Scientist: The target is a ThiS family protein from Thalassoglobus: MPQIKVEFFGVPRLKAKVPFTHVEAGNVTEMLNALVREVPEFTQACVDEGQLSSECLLSINGVQFTRDVSTPLREGDEVLILSADVGG

The starting design is a 91-residue minibinder: SNFSLEEVAELLERMFSMVHNAQELGERVSGAVVAEVFERKPPDLFAYVEGLIKKKGLSFEQVLSDFAKKRLSASQIKAYARKIAREIASN

Here is the predicted structure of the unmutated complex.
């Protein structure tokens, strides 16, 4: 299982109460599932039925952005979870 | 320590690219959040570039907001970052 660093910024950081955590996950689905145990207040606020809230944004290494939970993750990836600007 | 023009431009390019890549997904990310992401990547370069920007009476949020409004193509970002680097490093 890939070791992933998950970093939190903005509202996600306030909810997670830590600047980052580490999980083992081969894709975003597995990452979000692992975060239930590591950062329960974040997941309670920002993850619903395996999906990231539209108020949050996910970037892999600050380069790729995705909302597809099947997106693969590789060893050493840094996943950034950010406040999205929810203009509407 | 002082950083080269190229190092300043490279940080700006990374920050602008993050804004651009979010825009390509149809998302917005605030300049304040982008600055928070890069604050420690690495912190000495970030602080140096922030200092240059502040001497011009600006903030990272303003610089990133101005960039976001231009809606440049991916191929234009490097040249734009270099332009901004020269402007903030000038007298």
């Amino acid at each position: 299982m890939p070791q992933i660093k998950v970093e939190f910024f903005g509202v996600p950081r306030l909810k997670a109460k830590v600047p980052f955590t580490h999980v083992e996950a081969g894709n975003v689905t597995e990452m979000l599932n692992a975060l239930v145990r590591e950062v329960p207040e974040f997941t309670q606020a920002c993850v619903d039925e395996g999906q990231l809230s539209s108020e949050c944004l996910l970037s892999i290494n600050g380069v790729q952005f995705t909302r597809d939970v099947s997106t693969p993750l590789r060893e050493g990836d840094e996943v950034l979870i950010l406040s999205a600007d929810v203009g509407g | 320590s002082n950083f080269s023009l190229e190092e300043v431009a490279e940080l700006l390019e990374r920050m602008f690219s993050m804004v651009h890549n979010a825009q390509e997904l149809g998302e917005r990310v605030s300049g304040a959040v982008v600055a928070e992401v890069f604050e420690r990547k690495p912190p000495d370069l970030f602080a140096y570039v922030e200092g240059l920007i502040k001497k011009k009476g600006l903030s990272f949020e303003q610089v990133l907001s101005d960039f976001a409004k231009k809606r440049l193509s991916a191929s234009q970002i490097k040249a734009y970052a270099r332009k901004i680097a020269r402007e903030i490093a000038s007298n």

Where do they meet?

Colleague: On the target's strands, around hydrophobic F9, L57, F65 and L82, with charged residues nearby. The binder uses its first two helices and adjoining loops. All structures and binding effects here are computed, so treat them as plausible guesses rather than measurements.

Scientist: Binder K41, in a loop, forms salt bridges with target E7 and E78. What does K41→L do?

Colleague: Computed binding goes down sharply, and no reliable pose emerges. Leucine probably suffers because it cannot pair with those acids. The starting design remains the incumbent.

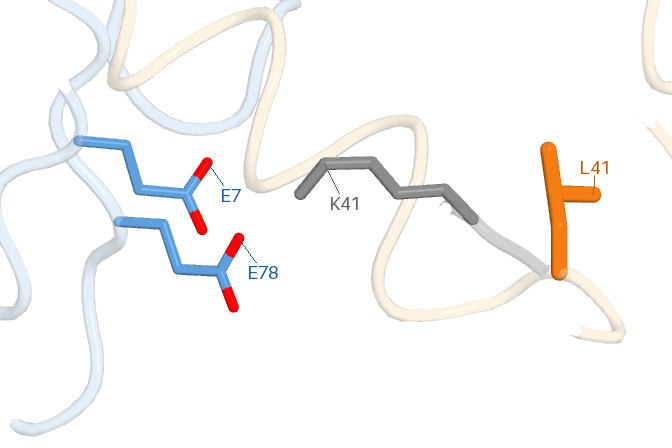
K41→L overlaid on the earlier pose near target E7 and E78, with the old side chain gray, the new orange and target residues blue. Throughout, dashed lines are the polar contacts of just the one model drawn; the text goes by what most predictions agree on, which may be fewer bonds.

Scientist: And L25→I, where helix 1 rests against target F65 and T66?

Colleague: That is predicted to stabilize the complex and becomes the incumbent. I25 keeps only the F65 contact. Its branching may fit better, though the contacts don't explain the gain.

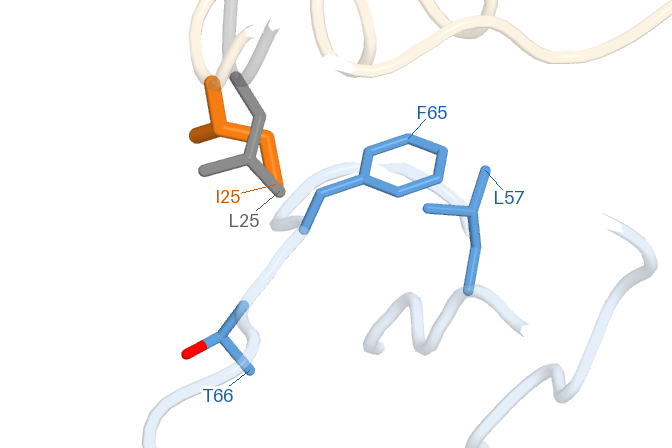
L25→I beside target L57, F65 and T66.

Scientist: Binder loop residue R28 meets target D85 through packing, a backbone hydrogen bond and a salt bridge. What about R28→K?

Colleague: Computed binding barely changes, so the incumbent stays. Lysine loses only the salt bridge, suggesting that it is dispensable.

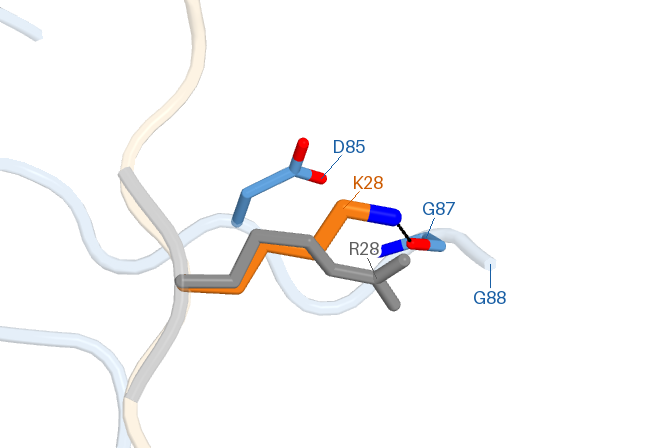
R28→K near target D85, G87 and G88.

Scientist: The next candidate combines V8→T, I25→V, R28→K and V33→D. V8 has no steady contact, I25 touches target F65, R28 holds D85, and V33 in helix 2 touches L82.

Colleague: Computed binding goes up greatly, and all four mutations enter the incumbent. T8 stays unengaged, while V25 and K28 keep their partners. D33 lies against target F9 and hydrogen-bonds to S83's backbone and side chain. Binder S30 gains a backbone bond with S83, V29 reaches target L82, and M18 reaches G62. Binder E36 loses its bond to target G10, but R40 no longer crowds the target's like-charged R13. Aspartate's hydrogen bonds, impossible for valine's side chain, plausibly help, although their effect isn't isolated.

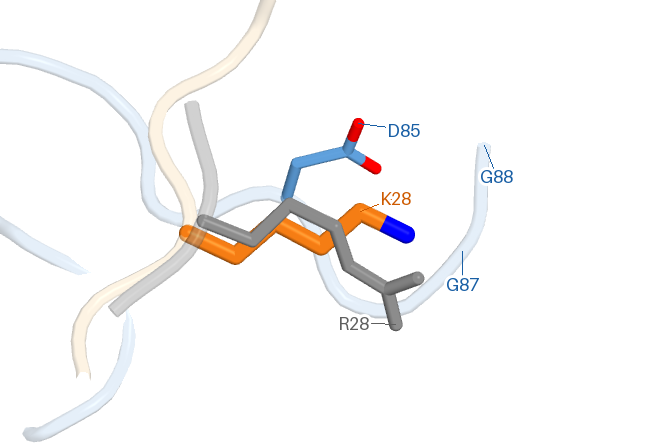
R28→K within the combined candidate, near target D85, G87 and G88.

Scientist: What if D33→T alone alters that contact with target F9 and S83?

Colleague: It is predicted to destabilize the complex severely. The pose changes, and T33 has no lasting partner. Aspartate's carboxylate probably anchors S83 in a way threonine's hydroxyl cannot, so D33 stays.

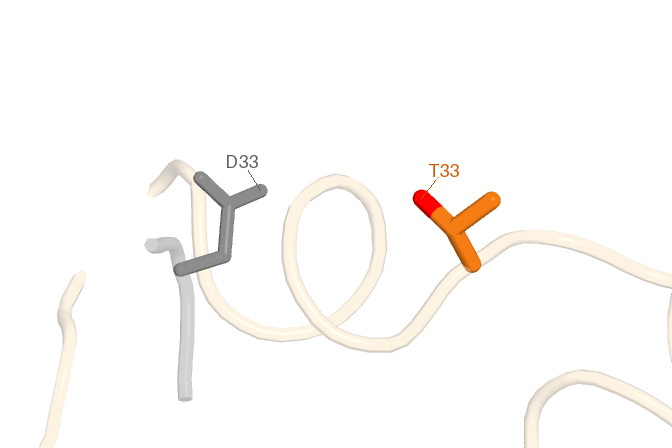
D33→T, with the earlier binder overlaid on the new pose.

Scientist: Consider A22→F, E27→H, E36→Y and S65→A. A22 touches target F65, E27 meets L57 and R67, and E36 meets F9 and R13. Binder S65 has no steady contact.

Colleague: Computed binding goes far down, leaving no trustworthy pose. Removing two acids that pair with arginines could be responsible, as could crowding at position 22.

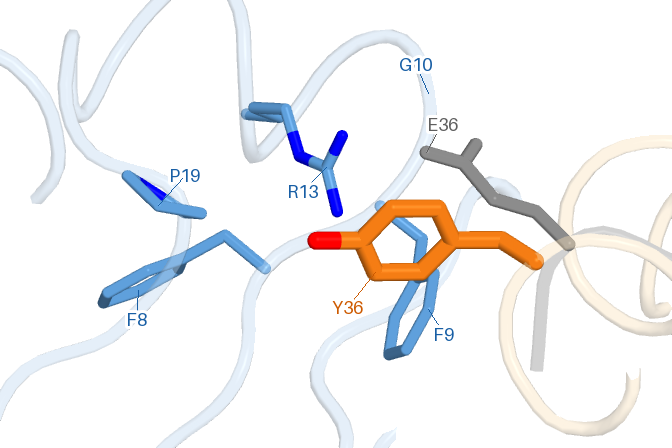
E36→Y overlaid on the earlier pose near target F9, G10 and R13.

Scientist: How about K28→R, D33→Y, E36→D and V37→F? K28 holds target D85, and the helix 2 trio shares F9, with D33 also on S83, E36 on R13 and V37 on L80.

Colleague: They are predicted to destabilize the complex greatly. R28 touches target D85 and G88, D36 keeps its partners, Y33 spreads to G10 and L82, and F37 spreads to E7, N61 and E78. Yet positions 28 and 33 lose their hydrogen bonds, and binder M18 and V29 leave target L82. The rings may prop the interface apart.

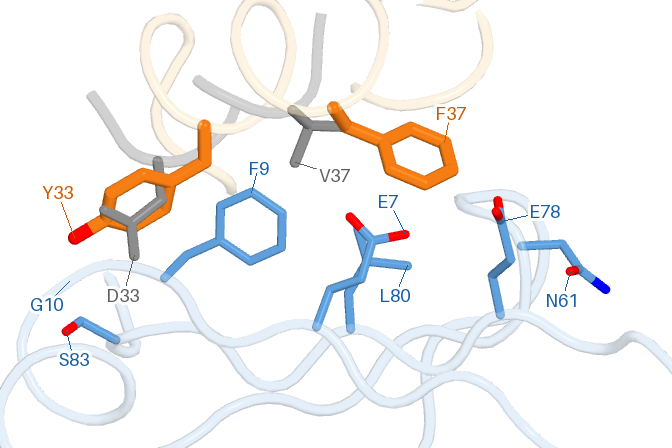
D33→Y and V37→F among target residues including F9, L80 and S83.

Scientist: Another candidate has K28→F, D33→S, E36→R and S65→P. That replaces the partners of target D85, S83 and R13, plus an unengaged serine in helix 4.

Colleague: Computed binding drops steeply. The binder sits differently, with none of the four in steady contact. Arginine might repel target R13, serine lacks the carboxylate, and proline could disrupt its helix.

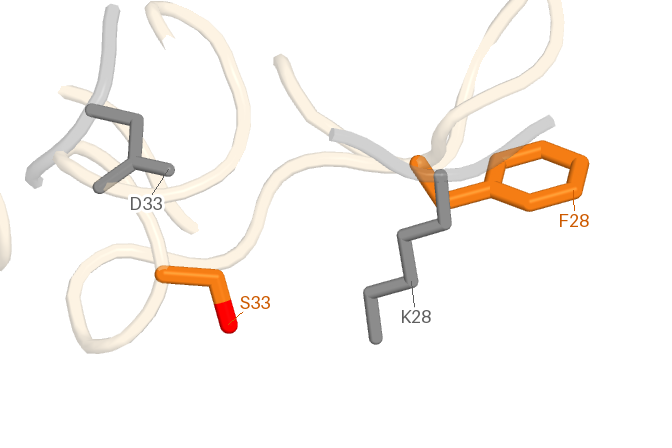
D33→S and K28→F, with the earlier binder overlaid on the new pose.

Scientist: And K28→Y, S30→D, D33→G and E36→T? The originals also hold target D85, S83 and R13, with S30 bonding to S83 backbone to backbone.

Colleague: Predicted binding goes down. The pose shifts, and all four lose their contacts. Glycine may loosen helix 2 while removing its polar anchor, and threonine cannot form the salt bridge.

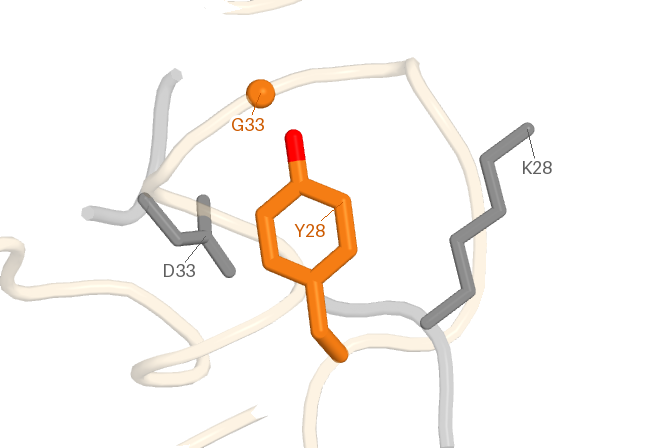
D33→G and K28→Y, with the earlier binder overlaid on the new pose.

Scientist: What about M18→L, K28→R, V29→L and S30→A? M18 in helix 1 touches target G62, F65 and L82. In the loop, K28 holds D85, V29 touches L57 and L82, and S30 holds S83.

Colleague: The prediction is a strongly destabilized complex. In an altered pose, L18 only grazes target N61, G62 and V63, and the three loop residues disengage. Shape probably matters here as well as hydrophobicity, but the mutations can't be judged separately.

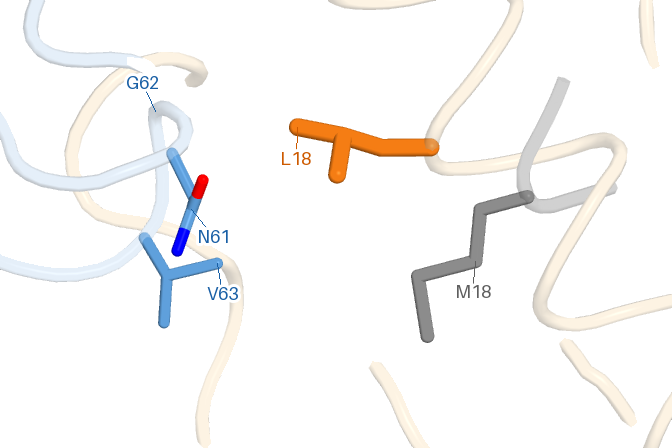
M18→L near target N61, G62 and V63, with the earlier binder overlaid on the new pose.

Scientist: Binder D44, in helix 3, has no steady target contact. Does D44→K matter?

Colleague: Computed binding stays level. Lysine finds no partner either, presumably why reversing the charge is tolerated. It isn't carried forward.

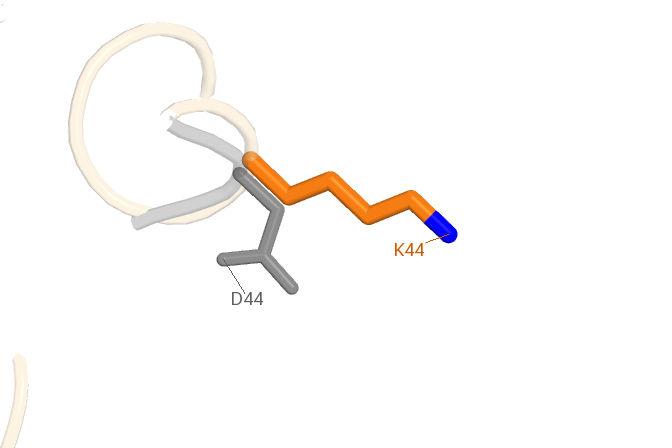
D44→K on the binder.

Scientist: Take A22→K, V25→I, E27→Q and D33→E. A22 and V25 touch target F65, E27 meets L57 and R67, and D33 meets F9 and S83.

Colleague: Together they are predicted to destabilize the complex badly, with no dependable pose. Lysine may crowd F65, glutamine gives up a salt bridge, and glutamate may be too long for the S83 bonds.

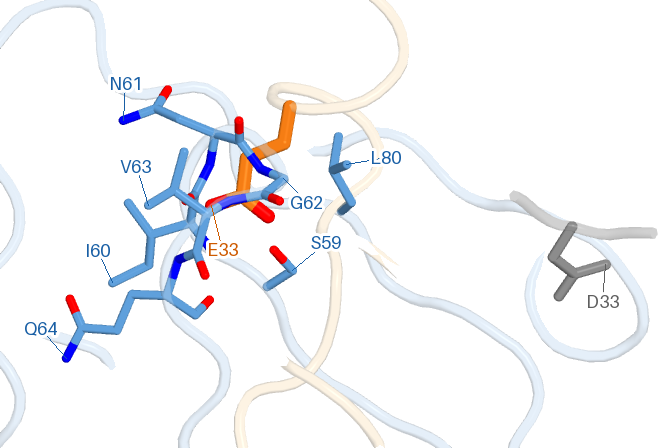
D33→E overlaid on the earlier pose, with target S59 through Q64 and L80.

Scientist: What does S65→F do at that unengaged helix 4 position?

Colleague: It leaves computed binding about the same, and the incumbent stands. The ring touches target G88, and binder K28 bonds to G87's backbone. These glycines may be too mobile to offer much grip.

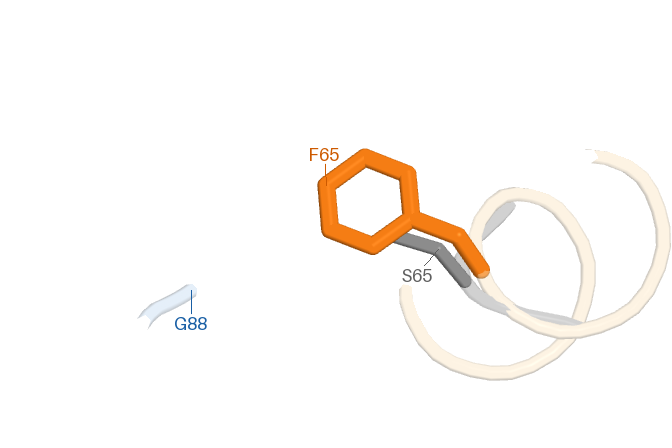
S65→F beside target G88.

Scientist: Next come A22→V, E27→D, V29→Q and S30→D. A22 touches target F65, E27 pairs with R67, V29 covers L57 and L82, and S30 bonds to S83.

Colleague: Computed binding goes down. The binder repositions, and none of these residues holds a contact. Polar glutamine probably suits the two leucines poorly, though the other mutations may contribute.

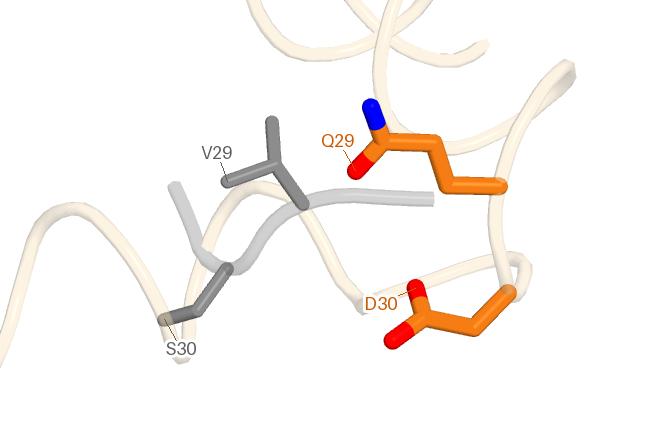
V29→Q and S30→D, with the earlier binder overlaid on the new pose.

Scientist: And T8→A, F38→Y, A47→E and L72→P? They lie in the first three helices and a loop, none steadily touching the target.

Colleague: Predicted stability is essentially unchanged, probably because the replacements also stay off the interface. None is kept.

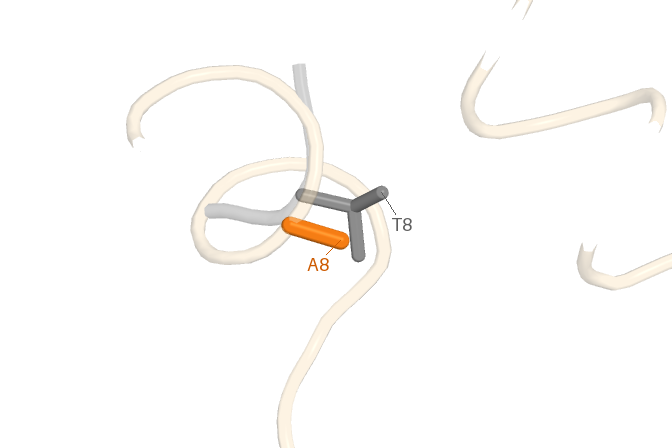
T8→A on the binder.

Scientist: What about A22→M alone, where helix 1 meets target F65?

Colleague: Computed binding falls a long way. Methionine still touches F65, but binder N21 and S30 lose their bonds to target V63 and S83, and V29 leaves L82. Binder K41 pairs with target E78, while R40 approaches like-charged R13. The longer side chain probably wedges the binder out of place.

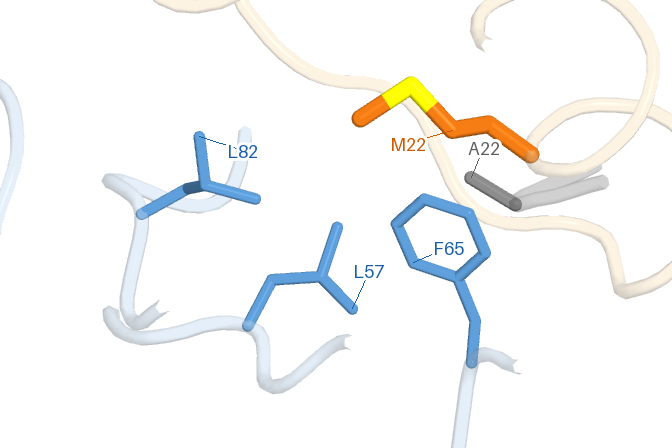
A22→M near target L57, F65 and L82.

Scientist: Which design comes out best?

Colleague: The one carrying V8→T, L25→V, R28→K and V33→D relative to the start, with a confidently modelled interface and much higher computed binding: SNFSLEETAELLERMFSMVHNAQEVGEKVSGADVAEVFERKPPDLFAYVEGLIKKKGLSFEQVLSDFAKKRLSASQIKAYARKIAREIASN

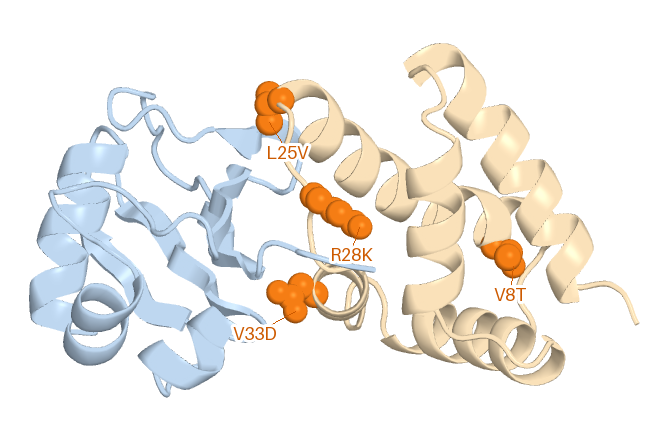
The final complex, with the target pale blue, the binder pale orange and side chains differing from the start as orange spheres.

Scientist: So what does this target want from a binder?

Colleague: The predictions favor snug packing around target F65, using binder M18, a small A22 and a branched valine or isoleucine at 25, with N21 bonding to target V63. In the loop, V29 covers target L57 and L82, while the backbones of 28 and 30 pair with D85 and S83. Helix 2 offers aspartate at 33 for target S83, and V37 for F9 and L80. Binder E27 and E36 meet target R67 and R13, and lysine is favored over leucine at 41.

Many of these positions change only in groups, so their individual roles remain inferences. The predictions argue against bulk at 22, replacing D33, removing the charged partners, and adding large rings at the cost of hydrogen bonds.